Designing a minibinder against a bacterial glyoxalase family protein

A phenylalanine on one strand of the target, a bacterial glyoxalase/bleomycin resistance/extradiol dioxygenase family protein, lies among nonpolar side chains of a 77-residue minibinder. Nearby, two binder strands pair with target strands through backbone hydrogen bonds. All structures and binding effects described here are calculated, with none measured.

Target sequence: MLHHVSFGVADIERSAAFYDAVLGALGYVRVWEDLRPNEPDQAVGYGLPGGGDKFTLKLRDERARSPGAGFHLAFAAPSRQAVSQFHQAALAHGGVDNGGPGLRAHYGPTYFAAFVIDPDGHHIEAVCKSER

Starting binder sequence: GPPKSLEELLEAAKETGIEISIAVYDKDGNEYTLMLLSDGVKKVVNEKTKEAATEITIKELEEQGYTVDWNFPLEVH

Predicted structure:
Amino acid sequence: MLHHVSFGVADIERSAAFYDAVLGALGYVRVWEDLRPNEPDQAVGYGLPGGGDKFTLKLRDERARSPGAGFHLAFAAPSRQAVSQFHQAALAHGGVDNGGPGLRAHYGPTYFAAFVIDPDGHHIEAVCKSER
Amino acid sequence: GPPKSLEELLEAAKETGIEISIAVYDKDGNEYTLMLLSDGVKKVVNEKTKEAATEITIKELEEQGYTVDWNFPLEVH
């Protein structure tokens, strides 16, 4: 039984600030956290309000956080505006631009997405598949 | 732990609602993006030519001889 997916991160406070902002633009919130300063086993979970976590950050040493050059996660966005807000939030919080908000018709006729790289080098995307 | 199959990744997408895209390679080394959608649908897109996405099953992808580079940061639970 699968309950969530996770990324390993070097600095859990930095990554939580980043994901609070970018996932917050999409309507996700922290649904639990296990933050104990200077401890090695820390994590933060994100999901929809009142739900279980779907995505987790886990504190890992540098060797456990290799970038995924051919890999990315796509988070559902409720609107095209949310896709743009995700992109702006990422750039304001230490993310790197990897493709601005816009149509990607080769993925689908209404596929509107933005792509960023998080502070640990993970590739992420927000996507809205509606015209609005 | 690290994902061990396309089926595990597809199940992760369906259960979390977070869609997963990965690079896959044909026998000649051409790179495509395999999109694992949360409704259980898969699409393959040629990133070099930007040709339209097509739906494909995991079995059909394996029969076409695509390979996956499993060296990426995602853990499934």

Problem 1. What do I18D and A52Y, both in binder loops, do together? Solution: They bring a large predicted loss. Binder Ile18 rests against target Lys54, Phe55, Leu73 and Phe75, while binder Ala52 only grazes target His106. The variant cannot be placed reliably. A charge in that mostly nonpolar patch is a plausible cause, though neither replacement is isolated.

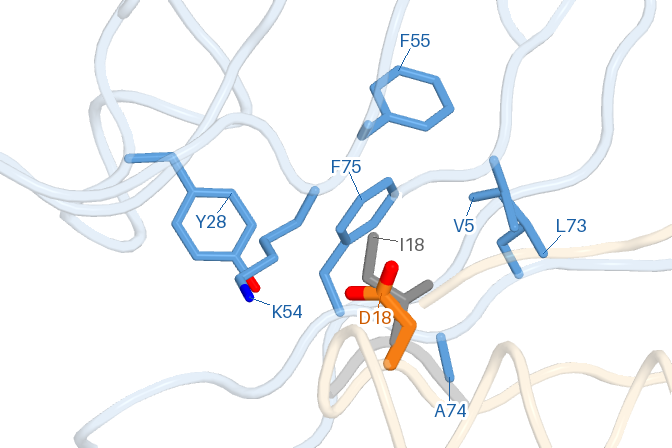
I18D is overlaid on the earlier pose near target Lys54, Phe55, Leu73 and Phe75, with the old side chain gray, the new one orange and target residues blue. These views use one predicted model apiece and draw its polar contacts as dashes; a bond that most other predictions lack is treated as absent in the text.

Problem 2. How does E75V fare in the binder's fourth strand? Solution: It is strongly disfavored by the calculation. The glutamate pairs its backbone with target Ser6 and forms a salt bridge to target Arg60. Valine cannot supply that charge, which may be why no dependable binding arrangement emerges.

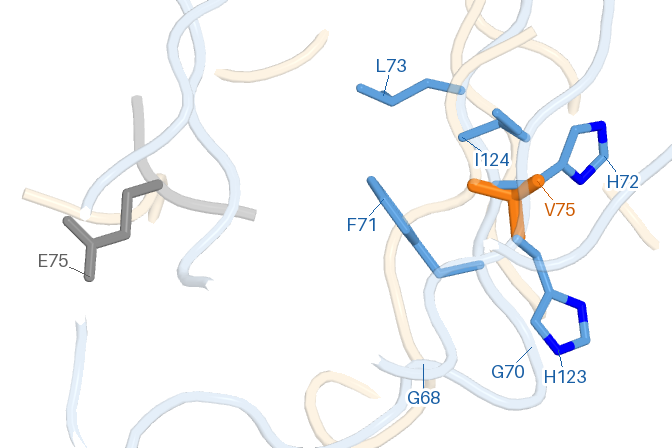
E75V is overlaid on the earlier pose, with target Phe71, His72 and Leu73 drawn.

Problem 3. What follows from E19T in the binder's first strand, with A52V in a loop? Solution: Predicted affinity is far lower. Binder Glu19 pairs with the backbone of target Ala74 and makes a salt bridge to target Lys129. The variant's placement is uncertain. Losing the acid may matter, but the replacement near target His106 could contribute too.

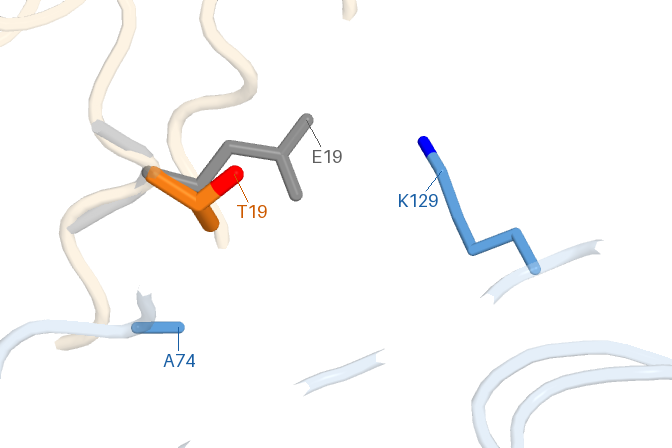
E19T is shown with target Ala74 and Lys129.

Problem 4. What is the effect of E15I in the binder's first helix and L74D in a loop? Solution: The pair is predicted to be very damaging. Binder Glu15 touches target Leu2 and hydrogen-bonds to its backbone, while binder Leu74 nestles among target Val5, Phe7, Phe71 and Leu73. No trustworthy complex results. Burying aspartate is probably costly, and isoleucine also lacks a hydrogen-bonding side chain.

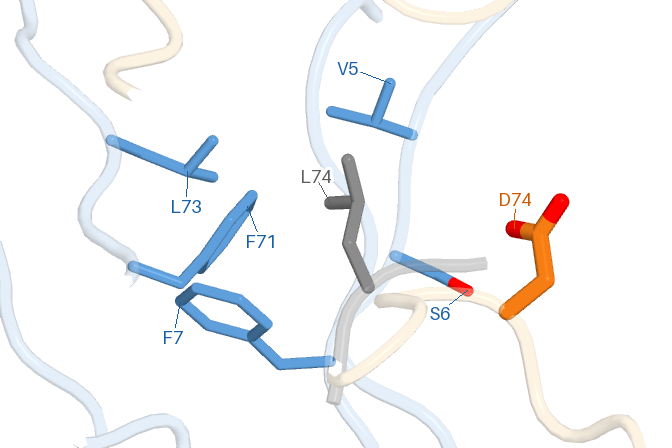
L74D is overlaid on the earlier pose among target Val5, Phe7, Phe71 and Leu73.

Problem 5. How does the binder respond to I18Y alone? Solution: A large loss is predicted, with no reliable placement. Tyrosine is bulkier than isoleucine and carries a hydroxyl, so the result suggests that the patch around target Leu73 and Phe75 is selective about shape or polarity.

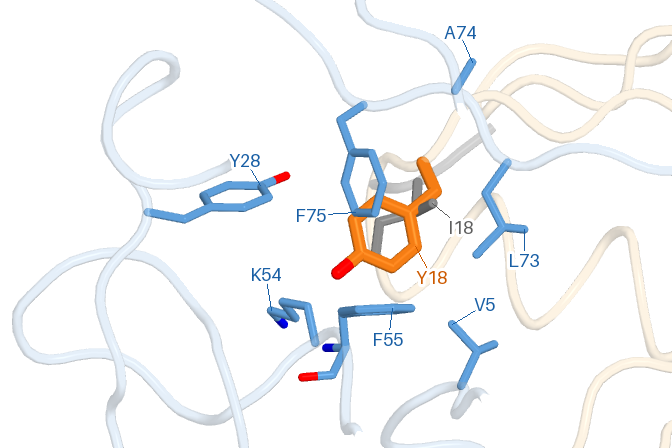
I18Y is overlaid on the earlier pose beside target Lys54, Phe55, Leu73 and Phe75.

Problem 6. What does D28N do in a binder loop? Solution: It gives a predicted gain and is carried forward. Neither side chain has a lasting target contact. Elsewhere, binder Glu47 gains a hydrogen bond to target His106, and binder Ala53 loses contact with target Tyr107. The replacement removes a negative charge, but the contacts offer no direct explanation.

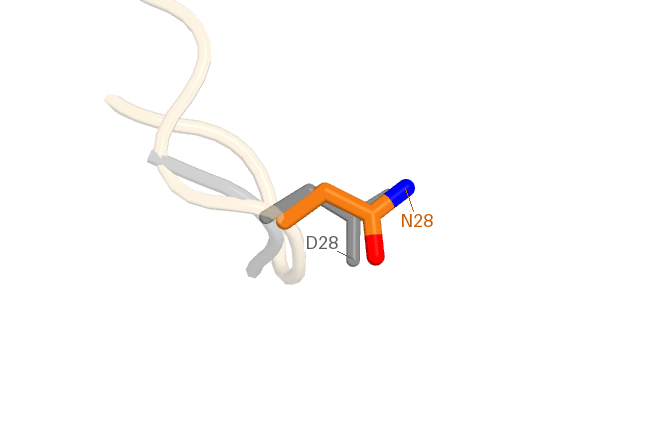
D28N is shown with no target residue close enough to draw.

Problem 7. What happens with E8Q in the binder's first helix and M35R in its second strand? Solution: They are expected to hurt greatly. Binder Glu8 only brushes target Leu2, whereas binder Met35 lies against target Tyr107 and Tyr111. The variant has no convincing placement, perhaps because charged arginine fits those rings less well than methionine, although the two effects are not separated.

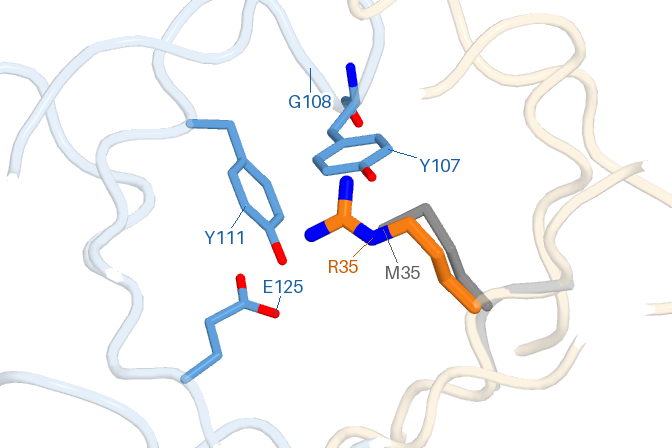
M35R is overlaid on the earlier pose near target Tyr107, Tyr111 and Glu125.

Problem 8. How does F72V, in a binder loop, compare with the best design so far? Solution: Predicted affinity is much lower. Valine still touches target Phe71, as phenylalanine does, but the binder shifts. Its Leu9 reaches target Phe71, its Glu15 leaves target Leu2, and its Glu47 loses the hydrogen bond to target His106. The cost may lie in this rearrangement.

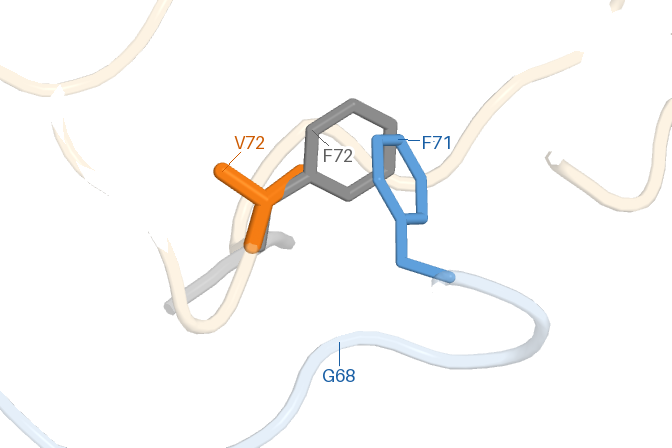
F72V is shown with target Gly68 and Phe71.

Problem 9. What about F72G at the same binder position? Solution: The calculation strongly disfavors it and finds no dependable arrangement. Glycine leaves no side chain to meet target Phe71 and can loosen the loop, either of which could account for the result.

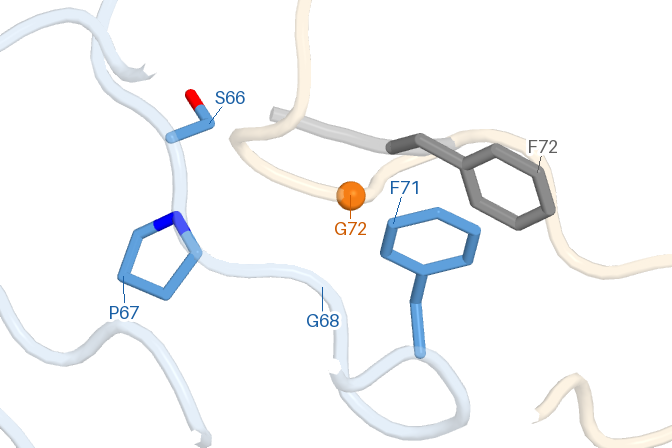
F72G is shown with target Pro67, Gly68 and Phe71.

Problem 10. What do E19D and L37F do in the binder's first and second strands? Solution: They are predicted to be advantageous, and both are kept. Aspartate preserves the backbone bond to target Ala74 and the salt bridge to target Lys129. Where leucine scarcely reaches that lysine, phenylalanine lies against both it and target Tyr111. Binder Lys43 gains a hydrogen bond to the backbone of target Tyr107. Meanwhile, binder Glu15 loses its bond to target Leu2, and binder Ile18 and Ile20 lose contact with target Phe55 and Phe71, respectively. The added aromatic packing may drive the gain, but it is not tested alone.

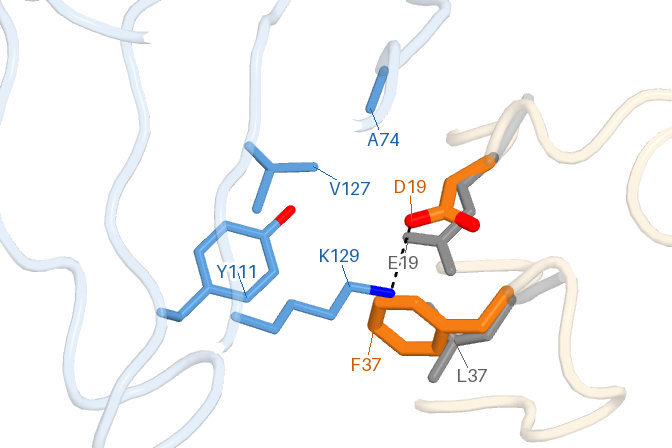
E19D and L37F are shown with target Ala74, Tyr111, Val127 and Lys129.

Problem 11. How does the binder fare with I18V in its loop and A23I in its first strand? Solution: The predicted loss is large. Valine retains contact with target Leu73 and Phe75, but both it and binder Thr16 lose touch with target Lys54. The new isoleucine contacts target Gly70 and pairs with its backbone, where alanine now only skims the surface. These additions apparently fail to compensate, or carry a cost of their own.

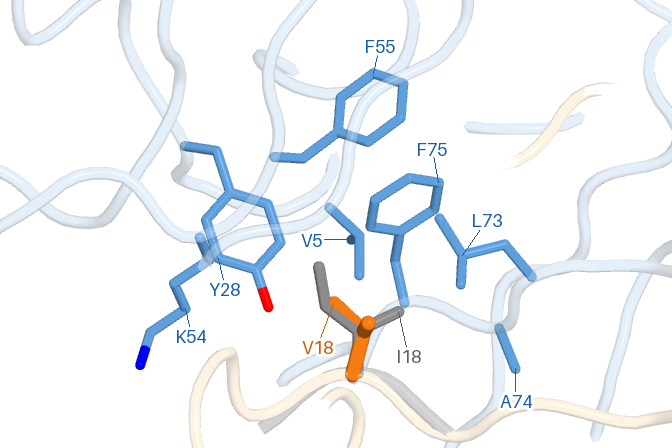
I18V is shown with target Lys54, Leu73 and Phe75.

Problem 12. What results from K42L in the binder's third strand together with F72V? Solution: The pair is favored by the calculation and joins the best design so far. Binder position 42 has no persistent target contact before or after. Valine keeps phenylalanine's contact with target Phe71 but not with target Pro67, while binder Ile20 regains target Phe71 and binder Pro73 gains target Phe7. Given design 8, valine's effect seems to depend on context, whether K42L, the intervening E19D and L37F, or their combination.

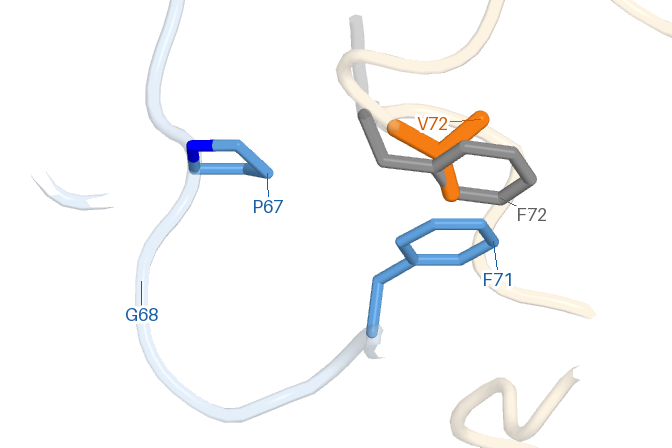
F72V is shown with target Pro67, Gly68 and Phe71.

Problem 13. What does K43L do in the binder's third strand? Solution: It is expected to hurt severely. The lysine hydrogen-bonds to the backbone of target Tyr107, and the variant cannot be positioned with confidence. Leucine's side chain has no donor, which suggests that this polar link matters.

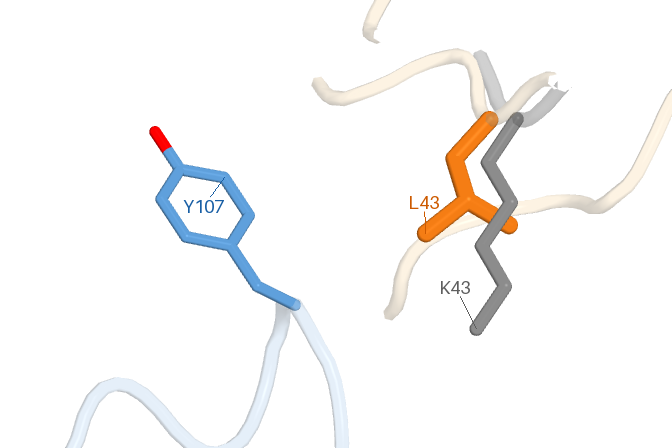
K43L is shown with target Tyr107.

Problem 14. How do E15D in the binder's first helix and L42Q in its third strand fare? Solution: Predicted affinity is about the same, and neither is kept. Glutamate's backbone hydrogen bond with target Lys54 gives way to faint contacts between aspartate and target Met1 and Lys54. Binder position 42 still makes no lasting contact. Both positions appear permissive.

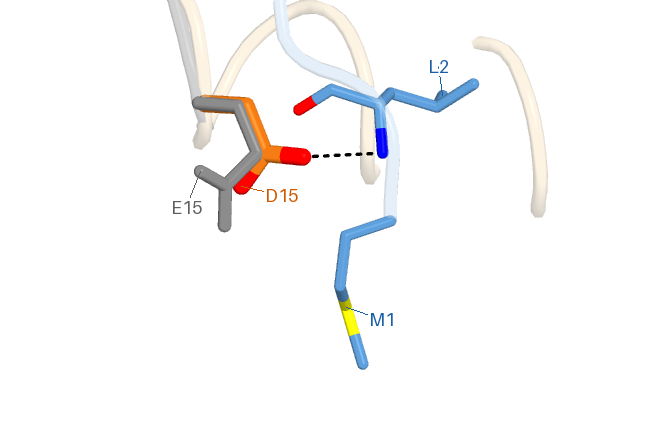
E15D is shown with target Met1 and Leu2.

Problem 15. What comes of E11H in the binder's first helix and E51Q in a loop? Solution: They are predicted to be tolerated, with no clear change, and are not carried forward. Histidine meets target Leu2, where glutamate has no stable contact, and binder position 51 remains at the fringe of target His106. An extra contact need not improve a design.

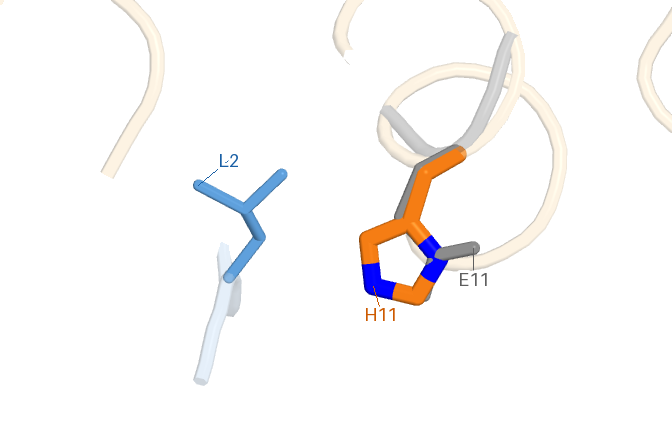
E11H is shown with target Leu2.

Problem 16. What happens when the binder takes I18L and M35E? Solution: A large loss is predicted, and the binding arrangement becomes uncertain. Leucine changes the branching that meets target Lys54, Leu73 and Phe75, while glutamate puts a charge where methionine meets target Tyr107 and Tyr111. Either could be responsible.

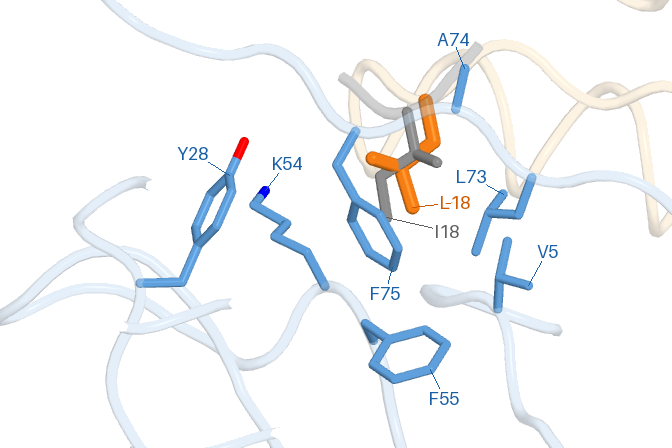
I18L is shown with target Lys54, Leu73 and Phe75.

Problem 17. What is the effect of I20V in the binder's first strand and K50R in a loop? Solution: Predicted affinity is essentially unchanged, so the best design so far stands. Valine still touches target Phe71 and arginine still touches target His106, although binder Thr16 loses target Lys54. Preserving each side chain's character probably explains the tolerance.

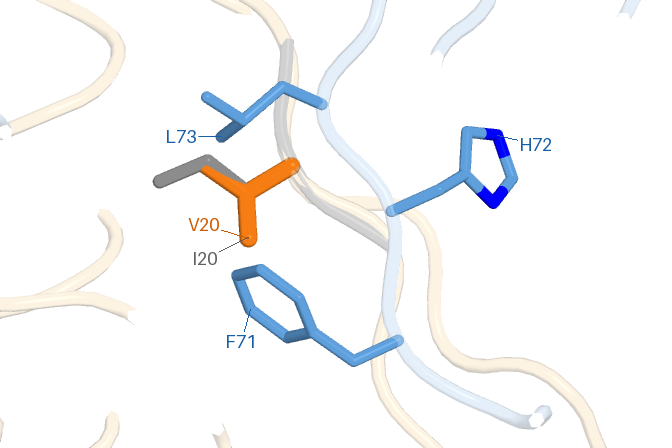
I20V is shown with target Phe71, His72 and Leu73.

The overall best is design 12, which carries E19D, D28N, L37F, K42L and F72V. Its interface is modelled with confidence, and its predicted gain over the start is large.

Final binder sequence: GPPKSLEELLEAAKETGIDISIAVYDKNGNEYTLMLFSDGVLKVVNEKTKEAATEITIKELEEQGYTVDWNVPLEVH

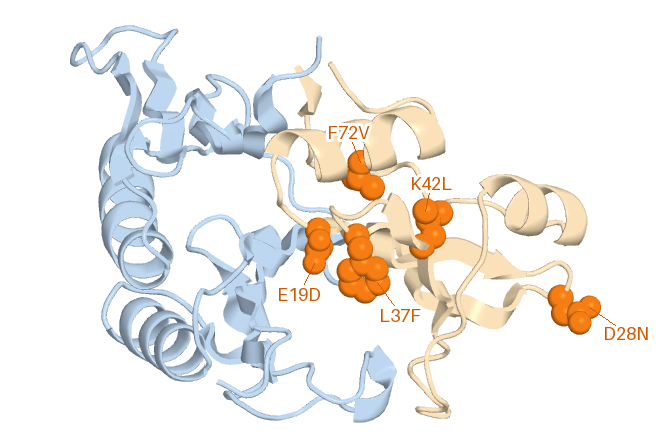
The final complex is shown with the target pale blue, the binder pale orange and the side chains that differ from the start as orange spheres.

The predictions favor a binder whose positions 19, 21, 75 and 77 pair with the backbone of target Ala74, His72, Ser6 and His4. They favor acids at binder positions 19 and 75, facing target Lys129 and Arg60, and a donor such as binder Lys43 for the backbone of target Tyr107.

For nonpolar packing, they favor binder Ile18 against target Leu73 and Phe75, binder Ile20, Ile22, Pro73 and Leu74 around target Phe71, and binder Met35 and Phe37 beside target Tyr111. Binder position 72 suits phenylalanine or valine depending on the surrounding sequence. In the binder, the calculations argue against tyrosine at 18, leucine at 43, glycine at 72 and valine at 75. Other replacements at 18 and charges at 35 or 74 also look best avoided, though that evidence comes only from paired replacements.